Client: I want to learn what improves a nanobody against the TonB-like protein from Rhodospirillaceae, beginning with the surface it covers. These are the two chains, each numbered sequentially from its first residue.
Target: MDTNQQGTVLVRALVGTDGRPRDVRIWETSGFRLLDTAAEAAVRGWTFEPAYWNGRHTEAWVQVPVHFVLR
Starting nanobody: QVQLQESGGGLVQAGDSLRLSCAASGRTSSTDVMGWFRQAPGKEREFVAGILPAVGATHYADFVKGRFTISRDNVKNTVYLQMNSLKPEDTAVYYCAAMTPLFGDSGAEEAGYWGQGTQVTVSS

Backbone model:
Amino acid sequence: MDTNQQGTVLVRALVGTDGRPRDVRIWETSGFRLLDTAAEAAVRGWTFEPAYWNGRHTEAWVQVPVHFVLR
Amino acid sequence: QVQLQESGGGLVQAGDSLRLSCAASGRTSSTDVMGWFRQAPGKEREFVAGILPAVGATHYADFVKGRFTISRDNVKNTVYLQMNSLKPEDTAVYYCAAMTPLFGDSGAEEAGYWGQGTQVTVSS
């Protein structure tokens, strides 16, 4: 990394009916393993609003862009 | 919102060791990526080592493998760089840095955070 490091990780998470991610995958890498690992860890700690369909919560994949900036 | 304070730099001889500390204060997050960069006079600042404190994952620049170790104390919000077998080419100002993950397409001006730097000078 150099001093103007920027990295974007595209993370997809399967959000369960309780709002917790049941599966988290790196969809597009930032090119740096450490940033990818950080993005995955951040998303795994999130509580999402569950999807809602026909009066019930349902599981759904969401896509989360995660940016890292150091100027 | 985050302040980083480095310490532990100094003048040493080739082959010596030094331990740098970076204390973080203010609003920090366990998902921040923290690390060390260095800048020698007339050169670009370069990555040395990084750590994801939440899980202990680490990454090192190729030139420091085997000589430097990054670690952290989660209770003190402090990151350390143990530098062994120092060489004159390690002479530089060492900067602590923190990068906070940003979610979504916020055109956020939040860059990471830099400390003020600590000088390491290695004599031959």

Consultant: The surface is mostly greasy. On the target, one helix offers Leu34, Leu35, Thr37, Ala38, Ala41 and Ala42, a strand beside it offers Pro65 to Phe68, and loops add Phe32, Trp46, Val69 and Leu70. Arg33 and Arg71 bring positive charge. Nothing here comes from a lab: the structures are computed, and each effect is called from a structure prediction model's own score for the interface. The starting nanobody has no confidently predicted pose, so its contacts can't be read.

Client: Take the starting nanobody as the template. Phe103 lies in CDR3, the longest binding loop. Classify the effect of F103A on interface affinity: enhancing, neutral or detrimental?

Consultant: Enhancing, by prediction, so this mutant becomes the template. There are no reliable old contacts to compare, but the new pose is readable, and in it the binder's Ala103 rests against the target's Trp46. Perhaps a small side chain lets the loop sit closer there than a bulky Phe does.

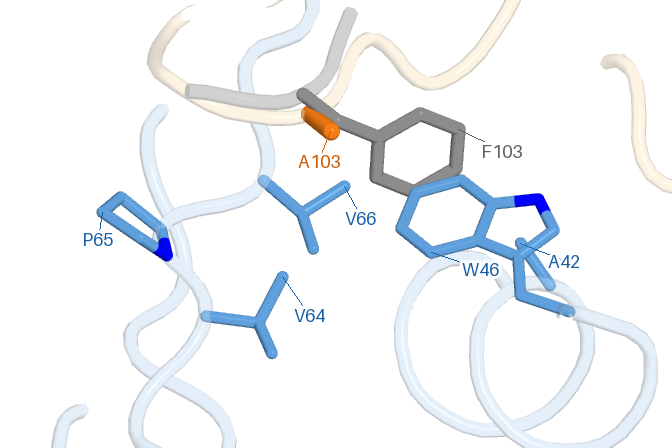
Close-up of F103A, with the old side chain gray, the new one orange and the target's residues, including Trp46 and Pro65, blue. Each close-up shows one of several predicted models, with close polar atoms joined by dashes; some don't hold up in repeat predictions, and the text doesn't count them.

Client: Next, a double mutant: V33I in CDR1 with P101V in CDR3. Is it expected to be affinity-enhancing or affinity-reducing?

Consultant: Expected to be strongly reducing, so the template stays. In the template, Val33 packs against the target's Leu34, Leu35 and Phe68, while Pro101 packs against Ala42 and Phe68. The mutant has no confident pose, so none of those contacts can be counted on. Both mutations keep a greasy side chain, and this result alone can't say which one does the harm.

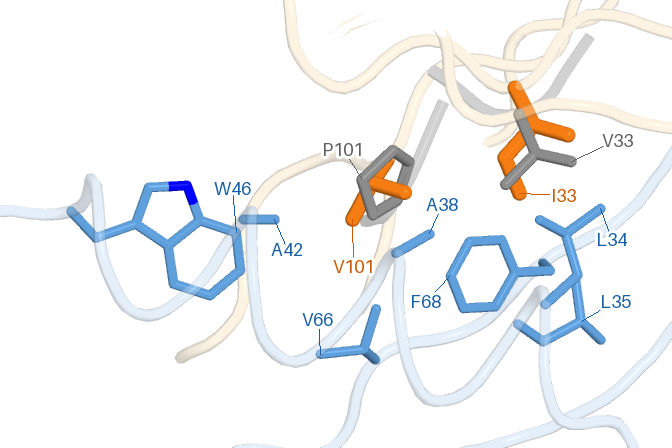
Close-up of V33I and P101V, with target residues including Leu34, Leu35, Ala42 and Phe68.

Client: Quick question: does L52D in CDR2, together with A97V at the start of CDR3, make the binder bind better?

Consultant: No, it is predicted to bind worse, and the template is unchanged. Leu52 covers the target's Thr37 and Ala38, and Ala97 touches Leu70. The mutant's pose can't be trusted, so both contacts are in doubt. A negative charge probably suits the greasy helix poorly, though A97V may share the blame.

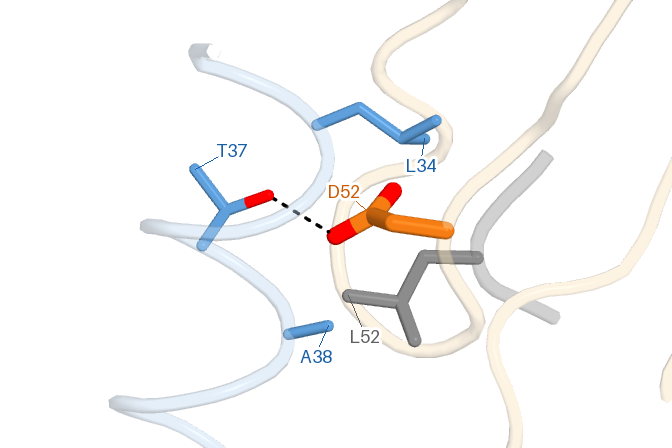
Close-up of L52D, with the target's Leu34, Thr37 and Ala38.

Client: Then try the longer acid, L52E, with Y113T late in CDR3. Enhancing, neutral or detrimental?

Consultant: Detrimental, by prediction; the template stays. Glu52 does make a hydrogen bond to the target's Thr37, but it gives up Ala38. Position 113 only grazes Leu70 before and after. Elsewhere, the binder's Thr31 loses Ala41 and Val33 loses Leu35 and Phe68, while Phe47 gains Leu34 and Met99 gains Leu35. One polar bond apparently doesn't repay the lost greasy contact, although Y113T could also contribute.

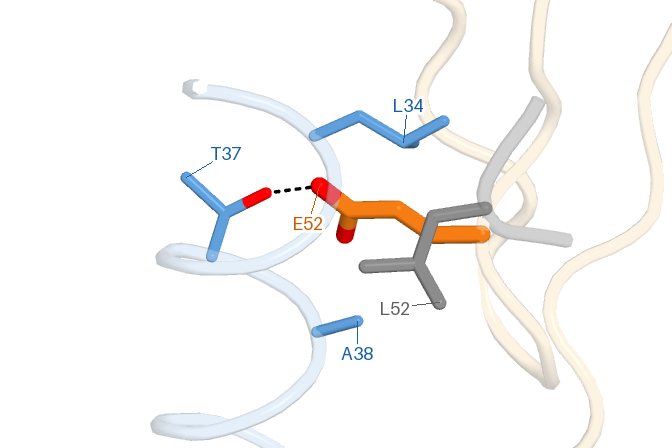
Close-up of L52E, with the target's Leu34, Thr37 and Ala38.

Client: What about P101V by itself? Is it expected to be enhancing or reducing?

Consultant: Expected to be strongly reducing, and the template is kept. Pro101's packing on the target's Ala42 and Phe68 is replaced by a pose too uncertain to read. This mutation is therefore enough to cause a large predicted loss without V33I. Valine is greasy too, so the loss may reflect proline's rigidity, which helps hold a loop in shape.

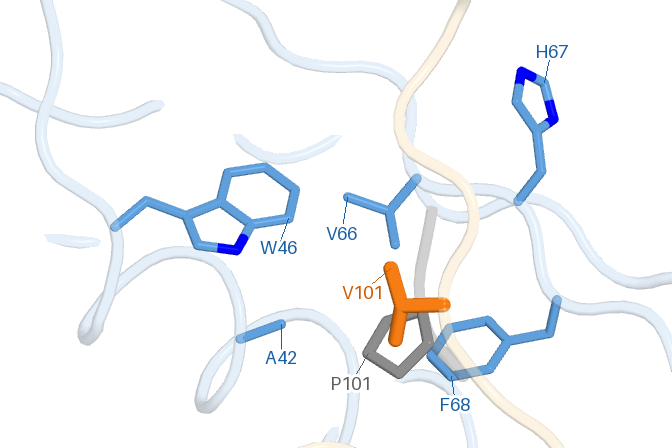
Close-up of P101V, with target residues including Ala42, Trp46 and Phe68.

Client: Quick question: does A57I in CDR2, paired with L102I in CDR3, improve binding?

Consultant: Yes, binding is predicted to go up, and this mutant is the new template. Ala57 only grazes the target's Leu34, whereas Ile57 packs on Arg33, Leu34 and Thr37. Residue 102 keeps its backbone-to-backbone hydrogen bond with His67. Nearby, the binder's His59 trades Leu34 for Phe32. The larger greasy surface at 57 is a likely reason, but the two mutations aren't tested apart.

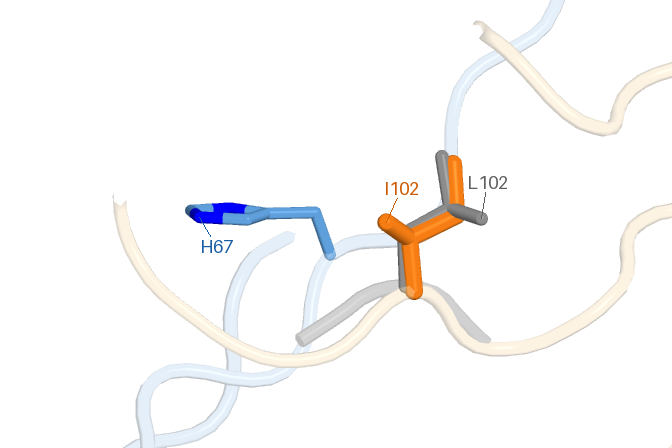
Close-up of L102I, with the target's His67.

Client: On this template, classify P101F combined with Y113L: enhancing, neutral or detrimental?

Consultant: Strongly detrimental, by prediction, so the template stays. Pro101 again starts out on the target's Ala42 and Phe68, and Tyr113 barely reaches Leu70. The mutant has no dependable pose. A big aromatic ring seems no better a stand-in for proline than valine is, though Y113L clouds the comparison.

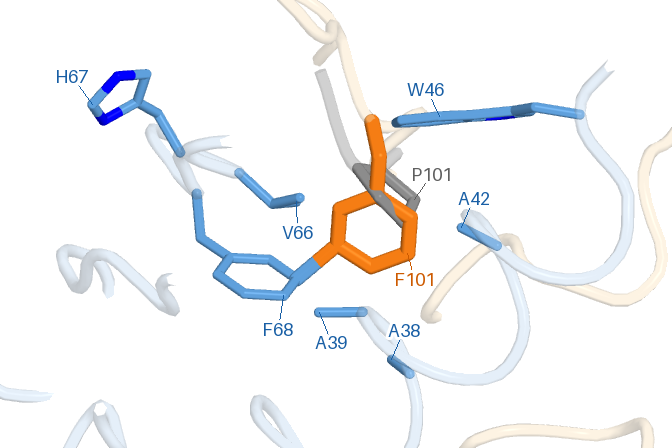
Close-up of P101F, with target residues including Ala42, Trp46 and Phe68.

Client: Glu110 sits further along CDR3. Is E110Y expected to be enhancing or reducing?

Consultant: Expected to be reducing; the template holds. Glu110 barely meets the target's Val69. Tyr110 packs on Val66 and Phe68 and forms a backbone-to-backbone hydrogen bond with His67, and Ala108 gains Trp46 and a similar bond with His67. But the whole pose shifts: Val33 loses Phe68, Ile57 loses Leu34 and His59 loses Phe32. The contacts alone don't show why this exchange is a poor one.

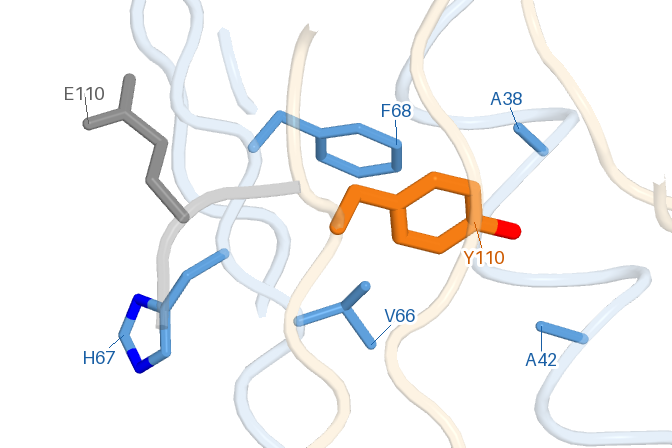
Close-up of E110Y, the old binder laid onto the new pose, with target residues including Val66, His67 and Phe68.

Client: Quick question: does P101V help on the current template, which now carries Ile57 and Ile102?

Consultant: No, it is predicted to bind far worse, and the template is unchanged. Pro101 makes the same contacts with the target's Ala42 and Phe68 as before, and the mutant again lacks a confident pose. The neighboring changes don't rescue valine, which fits the idea that proline's stiffness matters.

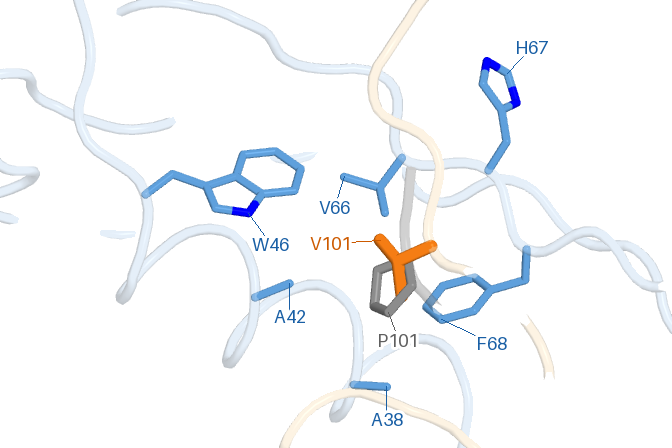
Close-up of P101V on the later template, with target residues including Ala38, Ala42 and Phe68.

Client: Now I57F with E110S. Enhancing, neutral or detrimental?

Consultant: Detrimental, by prediction, and the template stays. Phe57 keeps the target's Arg33 and Leu34 but loses Thr37. Ser110 grazes Arg71 where Glu110 grazed Val69. His59 loses Phe32, while Trp114 gains Arg71. The flat ring may fit less well than isoleucine, but the two mutations can't be separated.

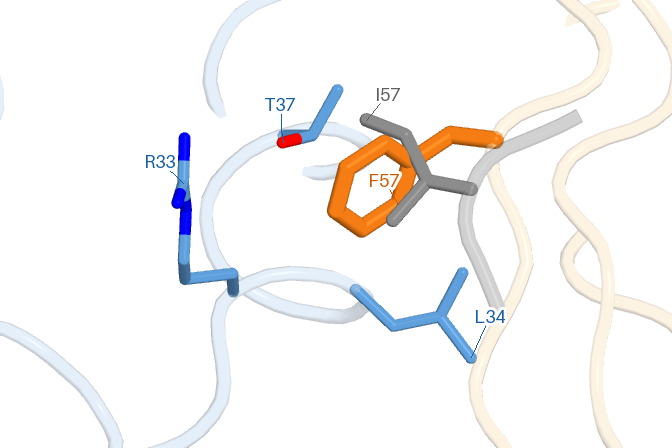
Close-up of I57F, with the target's Arg33, Leu34 and Thr37.

Client: Is I102G expected to be enhancing or reducing?

Consultant: Expected to be reducing, so the template is kept. The backbone-to-backbone hydrogen bond with the target's His67 survives, so that bond isn't what goes missing. Met99 loses Val69, while His59 gains Leu34 and Ala111 gains Arg71. Glycine has no side chain and makes a loop more flexible, which may be the cost.

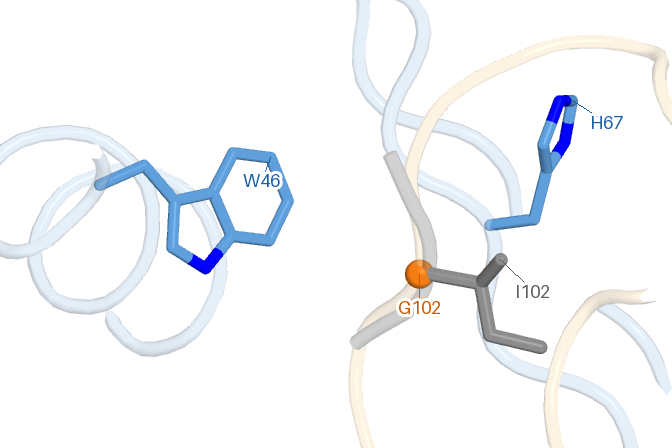
Close-up of I102G, with the target's Trp46 and His67.

Client: Quick question: does I51V in CDR2 make the binder bind better?

Consultant: No, binding is predicted to stay about the same, and the template doesn't change. Either side chain only brushes the target's Leu34, and His59 picks up a contact with that same leucine. Valine is just slightly smaller and equally greasy, so a small effect is unsurprising.

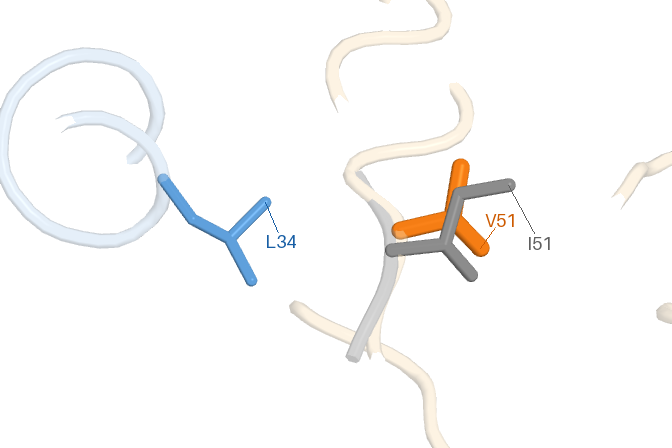
Close-up of I51V, with the target's Leu34.

Client: Classify G112S, late in CDR3: enhancing, neutral or detrimental?

Consultant: Neutral, by prediction; the template stays. Gly112 barely touches the target's Val69 and Leu70. Ser112 packs on Leu70, and its side chain hydrogen-bonds to the backbone of Arg71, while the binder's Phe37 loses Gln5. The added bond may merely replace one with water.

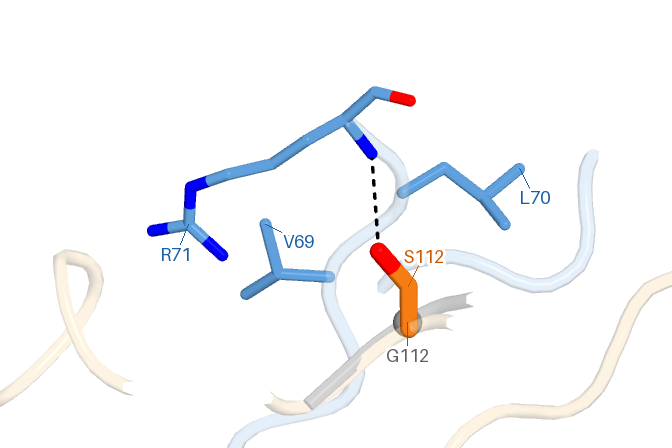
Close-up of G112S, with the target's Val69, Leu70 and Arg71.

Client: Is V33L with I57D expected to be enhancing or reducing?

Consultant: Expected to be reducing, and the template remains. Leu33 keeps the target's Leu34 but loses Leu35 and Phe68. Asp57 also keeps only Leu34, losing Arg33 and Thr37, while His59 gains Leu34. Shrinking greasy contact is a plausible cause, but the share of each mutation is unknown.

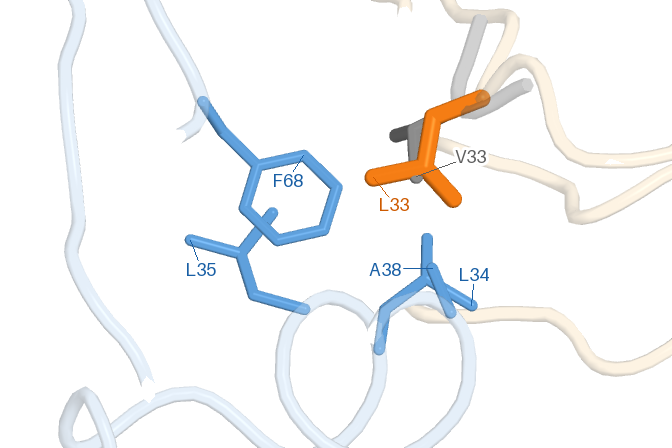
Close-up of V33L, with the target's Leu34, Leu35, Ala38 and Phe68.

Client: Quick question: does Y113W improve binding?

Consultant: Yes, binding is predicted to go up, and this mutant becomes the template. The contacts don't explain it: Trp113 grazes the target's Leu70 just as Tyr113 did, and Phe37 even loses Gln5.

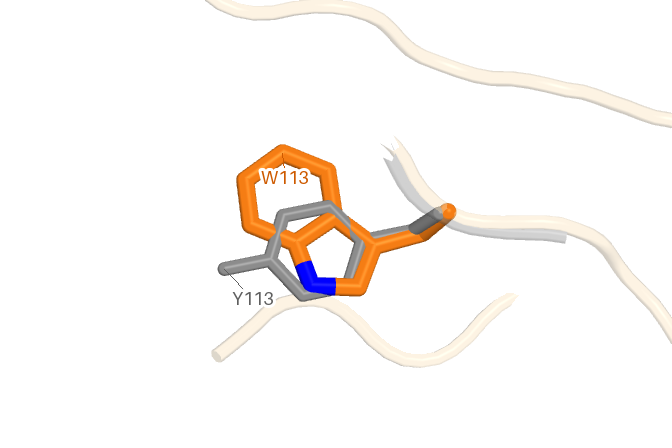
Close-up of Y113W, with no target residue close enough to be drawn.

Client: And A103P with G104R, side by side in CDR3? Enhancing, neutral or detrimental?

Consultant: Enhancing, by prediction, so this mutant takes over as the template. Pro103 stays packed on the target's Trp46. Gly104's backbone hydrogen bonds with Pro65 and His67 disappear, and Arg104 barely touches His67. Proline's stiffness may help the loop, but the pair is untested separately, and the contacts don't show how the lost bonds are repaid.

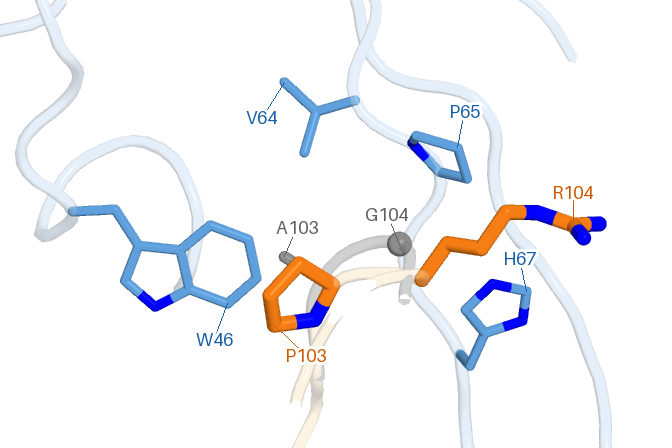
Close-up of A103P and G104R, with the target's Trp46, Val64, Pro65 and His67.

Client: Which design stands as the overall best?

Consultant: The A103P and G104R mutant, which also carries A57I, L102I and Y113W. It is predicted to be far better than the starting nanobody, with a confident pose.
Final nanobody: QVQLQESGGGLVQAGDSLRLSCAASGRTSSTDVMGWFRQAPGKEREFVAGILPAVGITHYADFVKGRFTISRDNVKNTVYLQMNSLKPEDTAVYYCAAMTPIPRDSGAEEAGWWGQGTQVTVSS

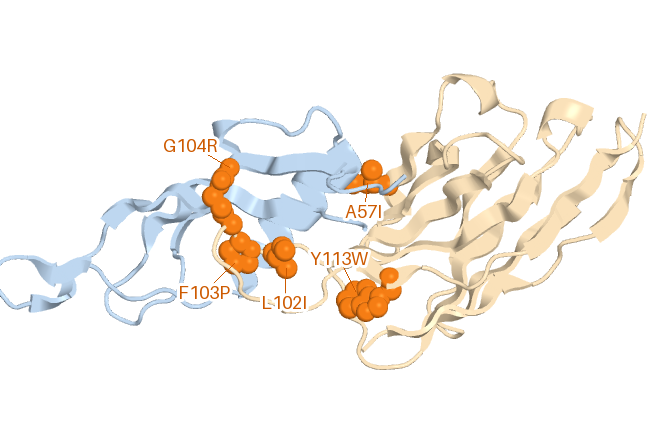
The whole final complex, target pale blue and binder pale orange, with side chains that differ from the start as orange spheres.

Client: So what does this target want from a binder?

Consultant: The predictions favor a greasy, well-shaped surface. Pro101, against the target's Ala42 and Phe68, is the clearest requirement: valine alone fails on two templates, and phenylalanine fails alongside Y113L. Over the helix, they favor leucine at 52 and isoleucine at 57. Acids at either position do worse, as does phenylalanine at 57, though always with a second mutation present. Val33 bridges helix and strand and is best kept, but its replacements are never tested alone.

In CDR3, position 102 needs a real side chain, since glycine does worse even with the hydrogen bond to His67 intact. Position 103, facing Trp46, favors something compact: alanine improves on phenylalanine, and proline does well in company with Arg104. Trp113 is favored for reasons the contacts don't reveal. Glu110 is best left alone, as tyrosine does worse there despite its new contacts. Positions 51 and 112 tolerate the small changes tried. Above all, avoid acids over the greasy helix, and don't judge a mutation by the contacts it gains without checking what the rest of the interface loses.